User: The target is an ankyrin repeat protein from Triparma, possibly just one domain of it.

Target sequence: MYSYITSISPYKHLKGNKRQGKTPLHYAARYGRLEMCEFLKEQFGKVKSNDGTTAVMMACFGGSVECAECLWYDGCLDETNDYGCSLLHFAGLSKDVSIVRWLDSRPNVDWCKRQKGGHSSIDKAAIQGWREGIEVMWKGEEIDLTKTWKGGEEGRKWLVEKGLIVDDKDKDDKR

Starting minibinder: MEDEEEEEEEEEEEEEKKEVKIFLIKIAEKLFKKNGNPSLVEDAREIAPLILRSNDKELDQMLQ

Predicted starting complex, target first:
Amino acid sequence: MYSYITSISPYKHLKGNKRQGKTPLHYAARYGRLEMCEFLKEQFGKVKSNDGTTAVMMACFGGSVECAECLWYDGCLDETNDYGCSLLHFAGLSKDVSIVRWLDSRPNVDWCKRQKGGHSSIDKAAIQGWREGIEVMWKGEEIDLTKTWKGGEEGRKWLVEKGLIVDDKDKDDKR
Amino acid sequence: MEDEEEEEEEEEEEEEKKEVKIFLIKIAEKLFKKNGNPSLVEDAREIAPLILRSNDKELDQMLQ
Repeated sequence: MYSYITSISPYKHLKGNKRQGKTPLHYAARYGRLEMCEFLKEQFGKVKSNDGTTAVMMACFGGSVECAECLWYDGCLDETNDYGCSLLHFAGLSKDVSIVRWLDSRPNVDWCKRQKGGHSSIDKAAIQGWREGIEVMWKGEEIDLTKTWKGGEEGRKWLVEKGLIVDDKDKDDKR
Repeated sequence: MEDEEEEEEEEEEEEEKKEVKIFLIKIAEKLFKKNGNPSLVEDAREIAPLILRSNDKELDQMLQ
């Protein structure tokens, strides 16, 4: 009998909690530990958490270009978790411009694709109050961030100037 | 009653993170022996507190 169970037994208790299911690779990726990712990816590289999150999604959330590159595989860009979030949505939440710029330079990147809650990756950056991320991701598309922007007043004014937010005061003035 | 369910979920999450912390330390020790680099053990020990403080409920809300 082959010992698949013994080879993954150190994290079997992690799968006992259906809300989690994150493997050691998910955490190594989230916290940018490249040598750990390189060691763990052979055993855990295709293991998804309970909600379908991949380790490369967590590398993008953590903002680690090296880990994202290490964990990258054909088709990973198109995979989504149970929320419909791709690795691009996770990068949108990262508040780390280096991962966003790296992803932006890759082929077939679409920052405007929506997950199940109706959010693009740009909406996820708005939820984080992250103007710099929006500046990299947004290419002039018509997007309304009025309900998703959680940033400060300075960023809000910039978004209004770009037509990404409708200001209530401006609505009253323009009729 | 809702407080009891939240306490049970938090206890399960904390136990899960503790097991991941132990496993990561063991993995780093293997990498150190294989590569002769003690900084890998320190890497595992540095992220263990981050795992314990991580808030998966907050991440789940952001993903919705």

Expert: All structures and binding outcomes discussed here are computed predictions, not measurements.

User: The first round mutates the binder with I47E. What happens?

Expert: Ile47, in the binder's second helix, rests against target Tyr31 and Arg33. With glutamate there, predicted affinity falls, so the starting design remains the template, the best so far on which each round builds. Glu47 keeps both neighbours and forms a salt bridge with Arg33, but that probably does not repay the cost of partly burying a charge.

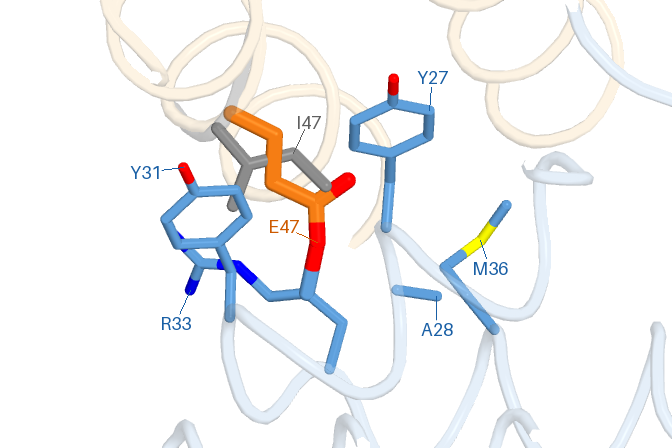
I47E near target Tyr31, Arg33 and Met36, with the old side chain gray, the new one orange and target residues blue. Each close-up shows one of several predicted models, with close polar atoms joined by dashes; a bond that most other predictions lack is treated as absent in the text.

User: What about E16W in the first helix?

Expert: Glu16 touches target Gln20 and hydrogen bonds to Asn17 and the Gly21 backbone. The modelled interaction is about as strong after the mutation, which is not kept. Trp16 lies against target Leu14, Asn17 and Lys22 and bonds to the Lys22 backbone, apparently trading one set of contacts for another of similar worth.

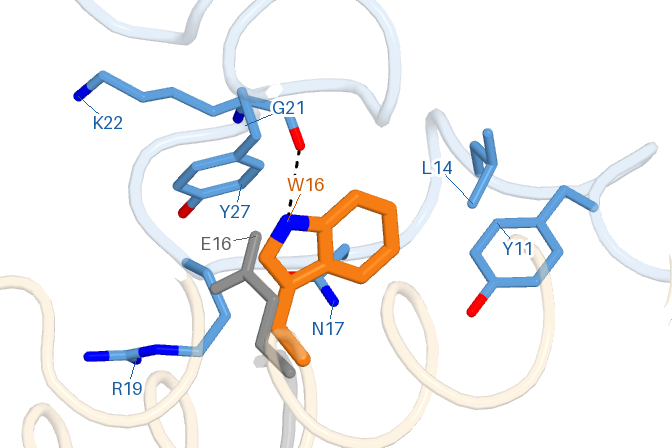
E16W among target Leu14, Asn17, Gly21 and Lys22.

User: And D43A?

Expert: Asp43, in the second helix, makes a salt bridge with target Arg33 but also sits near the negative charge of target Glu35. The mutant is predicted to bind more tightly and becomes the template. Ala43 only grazes target Met36. Removing the repulsion, along with a charge that must shed water on binding, may be worth more than the salt bridge.

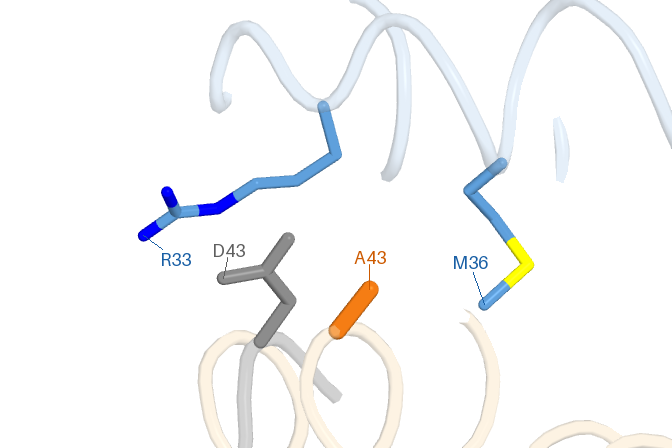
D43A beside target Arg33 and Met36.

User: How do F23Q and A44G do together?

Expert: Phe23, in the first helix, contacts target Ser9, Pro10, Tyr11, Pro24 and Phe44, while Ala44, in the second, brushes target Met36. This variant is less likely to bind, by the model, and is dropped. Gln23 meets target His13 instead, and Gly44 stays marginally in touch with Met36. Lost aromatic packing or glycine's tendency to loosen a helix could be responsible, but the round cannot separate them.

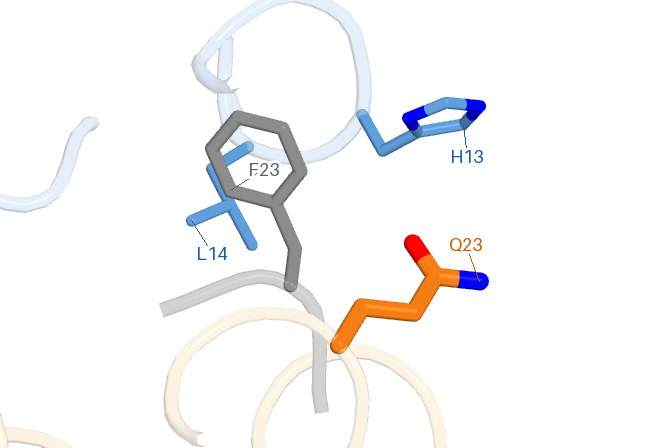
F23Q near target His13 and Leu14, with the old binder laid onto the new pose.

User: What does S54K do?

Expert: Ser54, in the loop between the second and third helices, makes only faint contact with target Tyr27 and Tyr31. The modelled interaction gets weaker, so serine stays. Lys54 leans on Tyr31, but the binder's first helix loses contacts with target Ile8, Lys18 and Gln20. The longer side chain may alter how the binder sits.

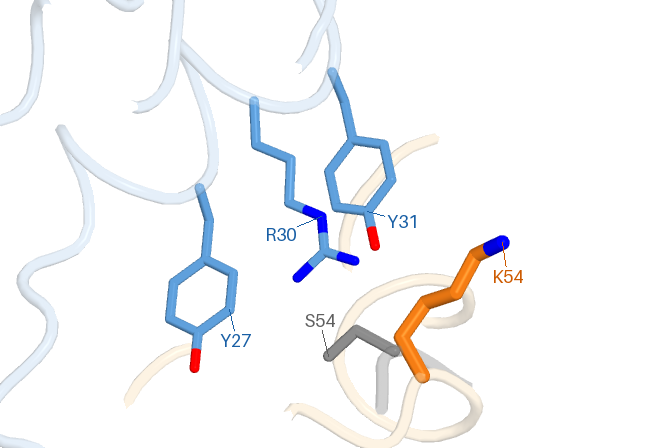
S54K with target Tyr27, Arg30 and Tyr31.

User: Next is I51T.

Expert: Ile51, in the second helix, lies against target Tyr27. Threonine lowers predicted affinity and is not adopted. Thr51 still reaches Tyr27, but a smaller, more polar side chain probably covers the aromatic ring less well.

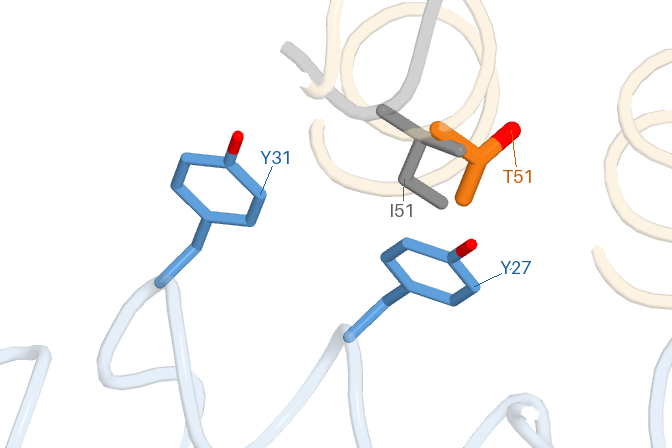
I51T next to target Tyr27 and Tyr31.

User: What if F23Q is paired with Q64R?

Expert: Phe23 sits in the target patch around Pro10, Pro24 and Phe44. Gln64, at the binder's C-terminus, touches target Tyr83 and bonds through its backbone to target Gln115. The pair is predicted to bind more weakly, leaving the template unchanged. Arg64 keeps the same contacts, while Gln23 moves to target Leu14 and the whole binder shifts. Neither mutation can be blamed alone.

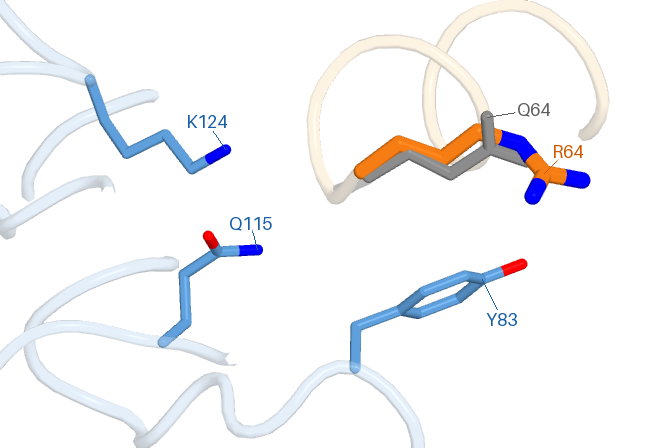
Q64R with target Tyr83, Gln115 and Lys124.

User: And L50Y with S54P?

Expert: Leu50, in the second helix, meets target Tyr31 through both packing and a backbone hydrogen bond, and Ser54 skims target Tyr27 and Tyr31. Predicted affinity falls sharply, and both mutations are discarded. Tyr50 still touches Tyr31 but lacks the hydrogen bond, Pro54 hardly reaches that ring, and the binder changes position. A bulkier side chain, a stiffened loop or both may spoil the fit.

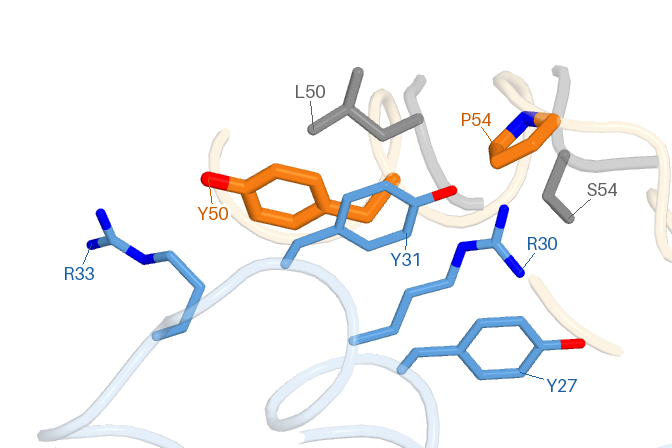
L50Y and S54P around target Tyr27, Arg30, Tyr31 and Arg33.

User: What comes of I47L?

Expert: In the current template, Ile47 contacts only target Arg33. With leucine the modelled interaction gets stronger, and this becomes the template, alongside D43A. Leu47 settles against target Tyr27, Ala28 and Met36, while binder Ala43 and Ser54 make firmer contact too. The two side chains are the same size, so the gain likely comes from shape, with leucine's more distant branch point suiting this hydrophobic patch.

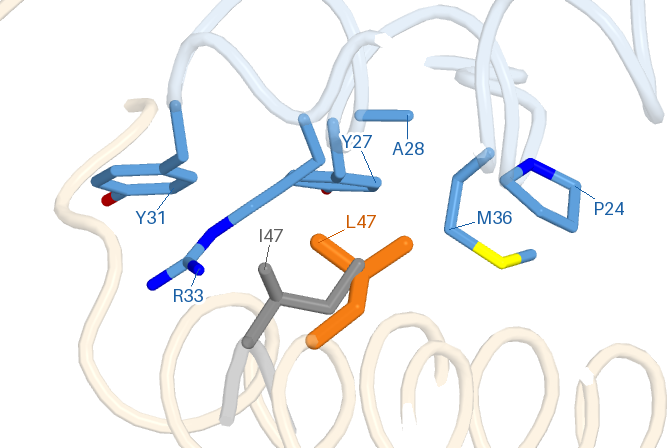
I47L among target Tyr27, Ala28, Arg33 and Met36.

User: And L47Q at the same position?

Expert: Leu47 occupies the patch formed by target Tyr27, Ala28 and Met36. By the model, the glutamine variant is far less likely to bind, so leucine stays. Gln47 touches target Ala28 and Arg33 but loses Tyr27 and Met36. Together with I47E, this suggests that the site needs a nonpolar side chain despite the nearby arginine.

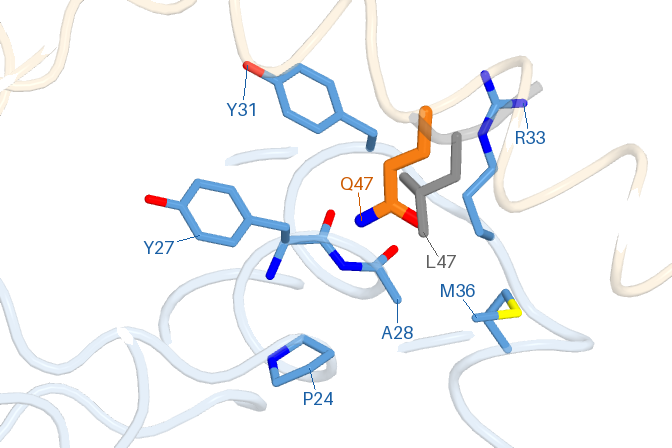
L47Q with target Tyr27, Ala28, Arg33 and Met36.

User: How does L59M fare in the third helix?

Expert: Leu59 nestles against target Met58, Phe61 and Phe90. Predicted affinity is essentially unchanged, and the template keeps leucine. Met59 holds on to target Met58 and Phe61 but not Phe90, while binder Leu63 picks up target Leu93. This surface seems to accept either hydrophobic side chain.

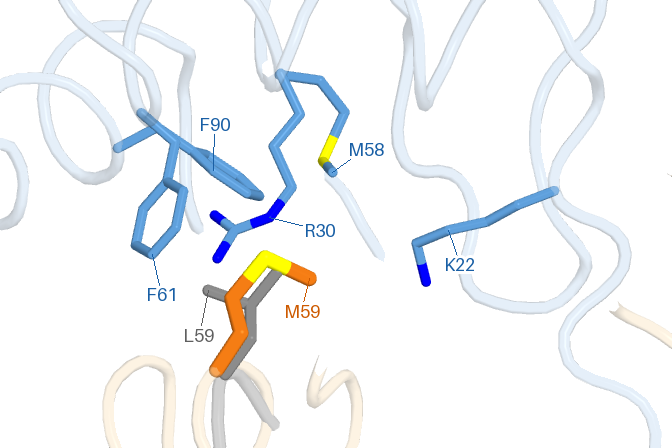
L59M beside target Met58, Phe61 and Phe90.

User: What about M62E plus L63I?

Expert: In the third helix, Met62 touches target Leu93, and Leu63 contacts target Tyr83, Cys85 and Phe90. Both backbones bond to target Lys124, and that of Leu63 also to Gln115. The double mutant is predicted to bind more weakly and is set aside. Glu62 adds a hydrogen bond to target Gln128, but Ile63 loses Cys85 and the Lys124 bond. The cost could lie in a charge beside a hydrophobic surface, in isoleucine's branching, or in both.

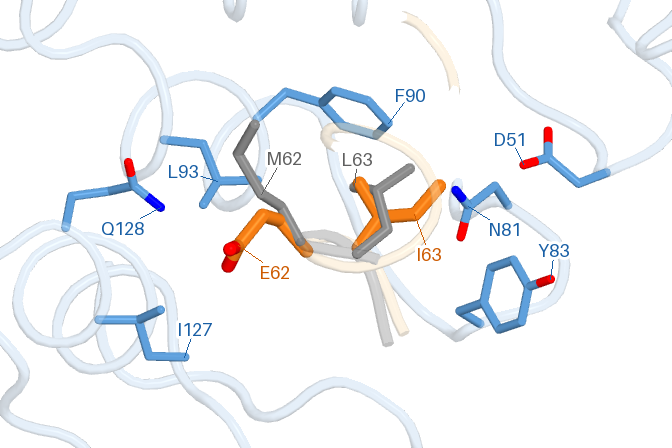
M62E and L63I near target Tyr83, Phe90, Leu93 and Gln128.

User: What happens with N55D?

Expert: Asn55, in the loop before the third helix, is at the edge of contact with target Arg30. The design is about as likely to bind as before, by the model, so the template stands. Asp55 is similarly peripheral, probably too far from the arginine for its charge to count.

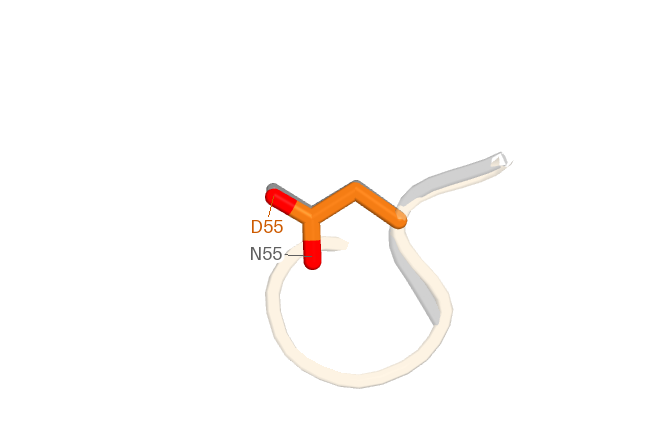
N55D, with no target residue close enough to be drawn.

User: And F23Q by itself?

Expert: Phe23 now contacts target Ile5, Ser9, Pro10, Pro24 and Phe44. Predicted affinity rises, and F23Q joins the template. Gln23 keeps just Pro24 and Phe44, and binder Asp56 gains contact with target Tyr27. These contacts do not readily explain the gain, though the ring is evidently dispensable here. The earlier losses with F23Q may reflect its partner mutations or the older template, which lacks Leu47.

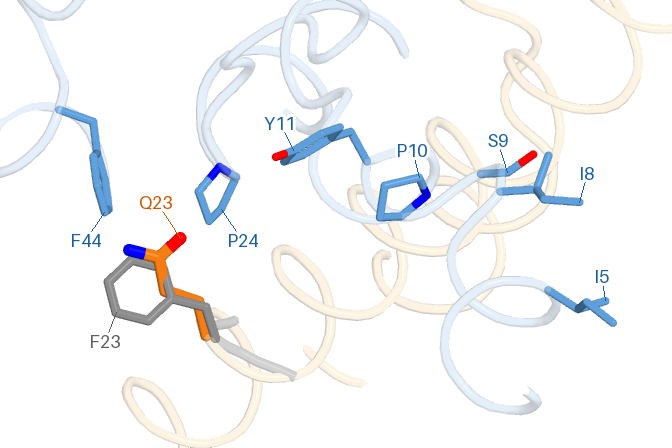
F23Q among target Ile5, Ser9, Pro10, Pro24 and Phe44.

User: What does M62A do?

Expert: Met62 spans target Phe61 and Leu93 in this template, with its backbone bonded to target Lys124. Alanine weakens the modelled interaction and is not carried forward. Ala62 retains Leu93 and the backbone bond but no longer reaches Phe61, which suggests that methionine's hydrophobic length is useful.

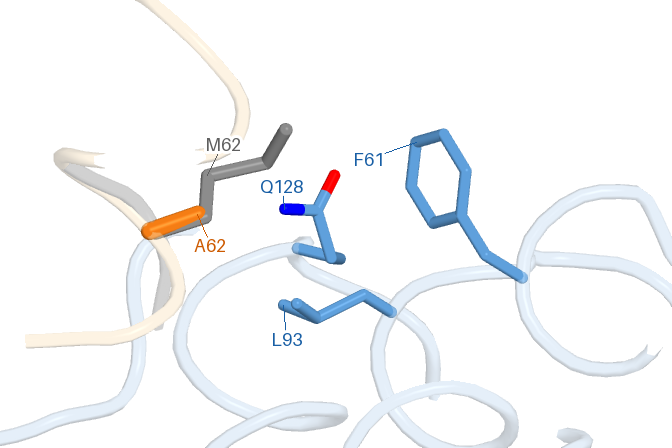
M62A with target Phe61, Leu93 and Gln128.

User: How about L24K?

Expert: Binder Leu24, in the first helix, rests on target Pro24. The mutant is less likely to bind, by the model, so leucine remains. Lys24 finds no lasting partner, and the binder moves, bringing its second helix against target Tyr11, Leu14 and Gly16. A charge at this nonpolar contact probably disfavors the original arrangement.

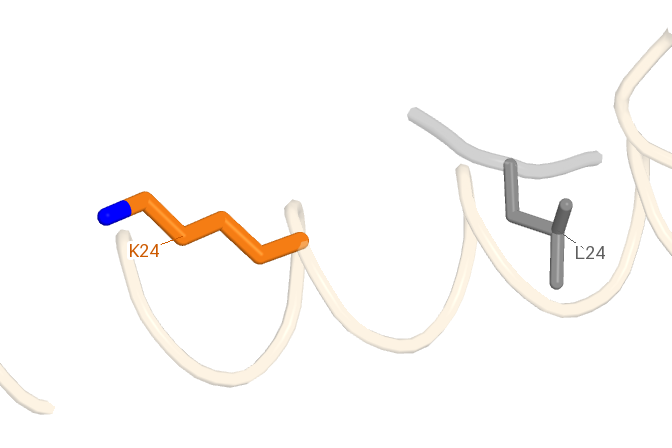
L24K with the old binder laid onto the new pose and no target residue near enough to be drawn.

User: What is the result of L63F?

Expert: Leu63 fits among target Tyr83, Cys85 and Phe90, with backbone bonds to Gln115 and Lys124. With phenylalanine, the design is predicted to bind far more weakly and is dropped. Phe63 gains target Leu93 but loses Cys85 and the Lys124 bond, and some first-helix contacts also go. The ring may be too bulky to sit where leucine does.

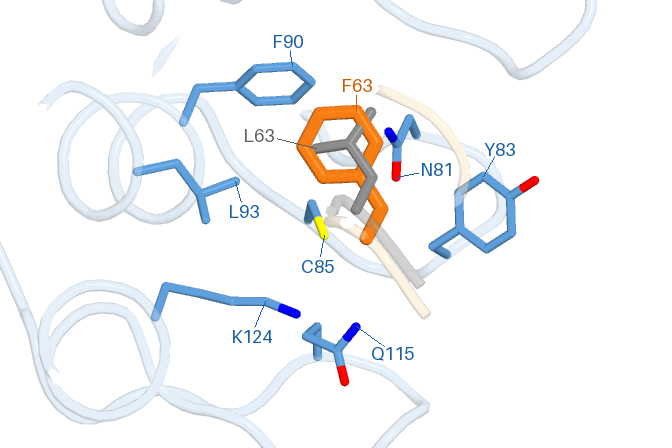
L63F among target Tyr83, Cys85, Phe90, Leu93 and Lys124.

User: And L63V?

Expert: The starting point is again Leu63, against target Tyr83, Cys85 and Phe90. Predicted affinity falls, and the template is unchanged. Val63 keeps Tyr83 and Phe90 but loses Cys85 and the backbone bond to target Lys124. Isoleucine and phenylalanine lose the same contacts, so leucine's particular shape seems to matter beyond its hydrophobicity.

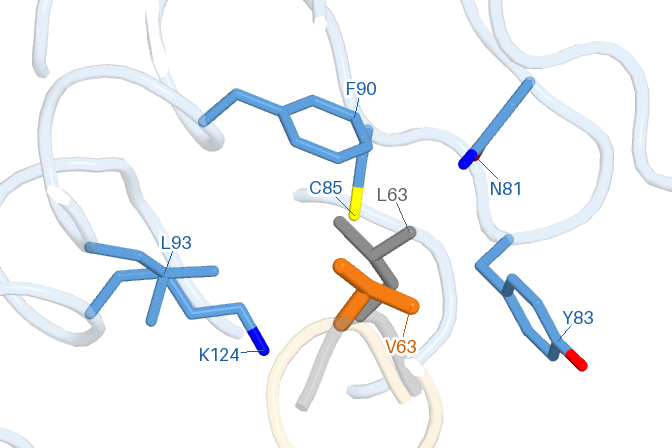
L63V beside target Tyr83, Cys85, Phe90 and Lys124.

User: What do I22A and N37P do together?

Expert: Neither Ile22, in the first helix, nor Asn37, in the following loop, has a consistent contact with the target. The modelled interaction gets stronger, and both mutations enter the template. Ala22 and Pro37 also stay off the target, but new backbone hydrogen bonds link binder Leu40 to target Glu35, and binder Leu50 and Ser54 to target Tyr31. Alanine favors helices and proline restricts loops, so the effect may come through the binder's own fold, though neither can be credited separately.

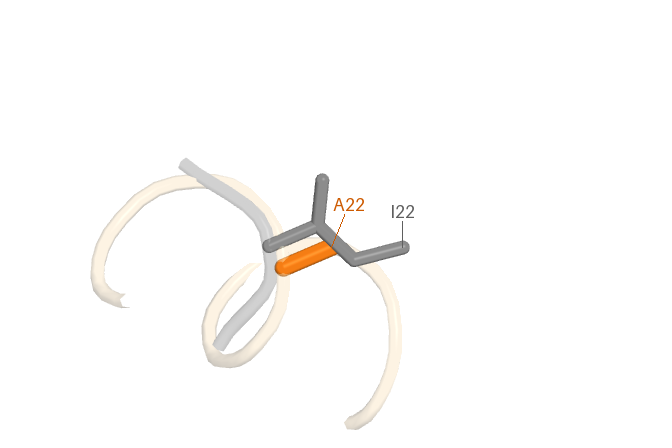
I22A, with no target residue within drawing range.

User: Which design is best overall?

Expert: It is the one carrying I22A, F23Q, N37P, D43A and I47L. It is predicted to bind far more tightly than the starting design, and its interface is modelled with confidence.

Its sequence is: MEDEEEEEEEEEEEEEKKEVKAQLIKIAEKLFKKNGPPSLVEAARELAPLILRSNDKELDQMLQ

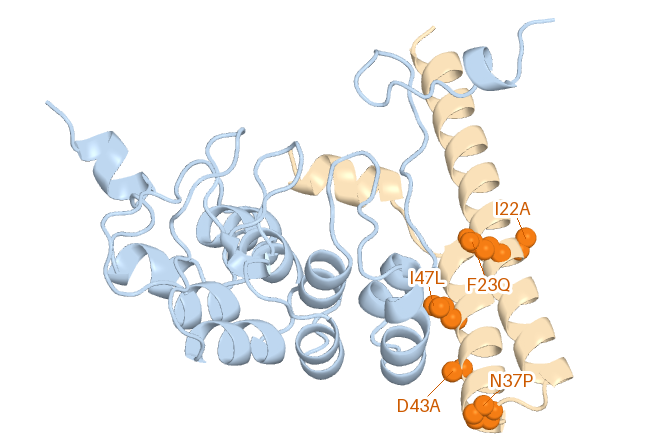
The whole final complex, with the target pale blue, the binder pale orange and side chains that differ from the start as orange spheres.

User: So what does this target want from a binder?

Expert: The predictions favor closely fitted hydrophobic side chains in two areas. In the second helix, leucine at 47 suits target Tyr27, Ala28 and Met36, supported by Ile51 on target Tyr27 and Leu50 on target Tyr31. Alanine does better than aspartate at 43, and serine better than lysine at 54. In the third helix, leucine at 63 suits target Tyr83, Cys85 and Phe90 while its backbone bonds to Gln115 and Lys124. Methionine at 62 and either leucine or methionine at 59 cover the surface around target Phe61.

In the first helix, the predictions favor leucine over lysine at 24, accept glutamate or tryptophan at 16, and prefer glutamine at 23, at least with Leu47 present. Away from the interface, they favor Ala22 and Pro37 as a pair.

They argue against polar residues at 47 and 51, trimming 62 to alanine, and phenylalanine or valine at 63. The combination of Tyr50 and Pro54 is also strongly disfavored. Near target Arg33, nonpolar fit at binder positions 43 and 47 appears to be worth more than a salt bridge.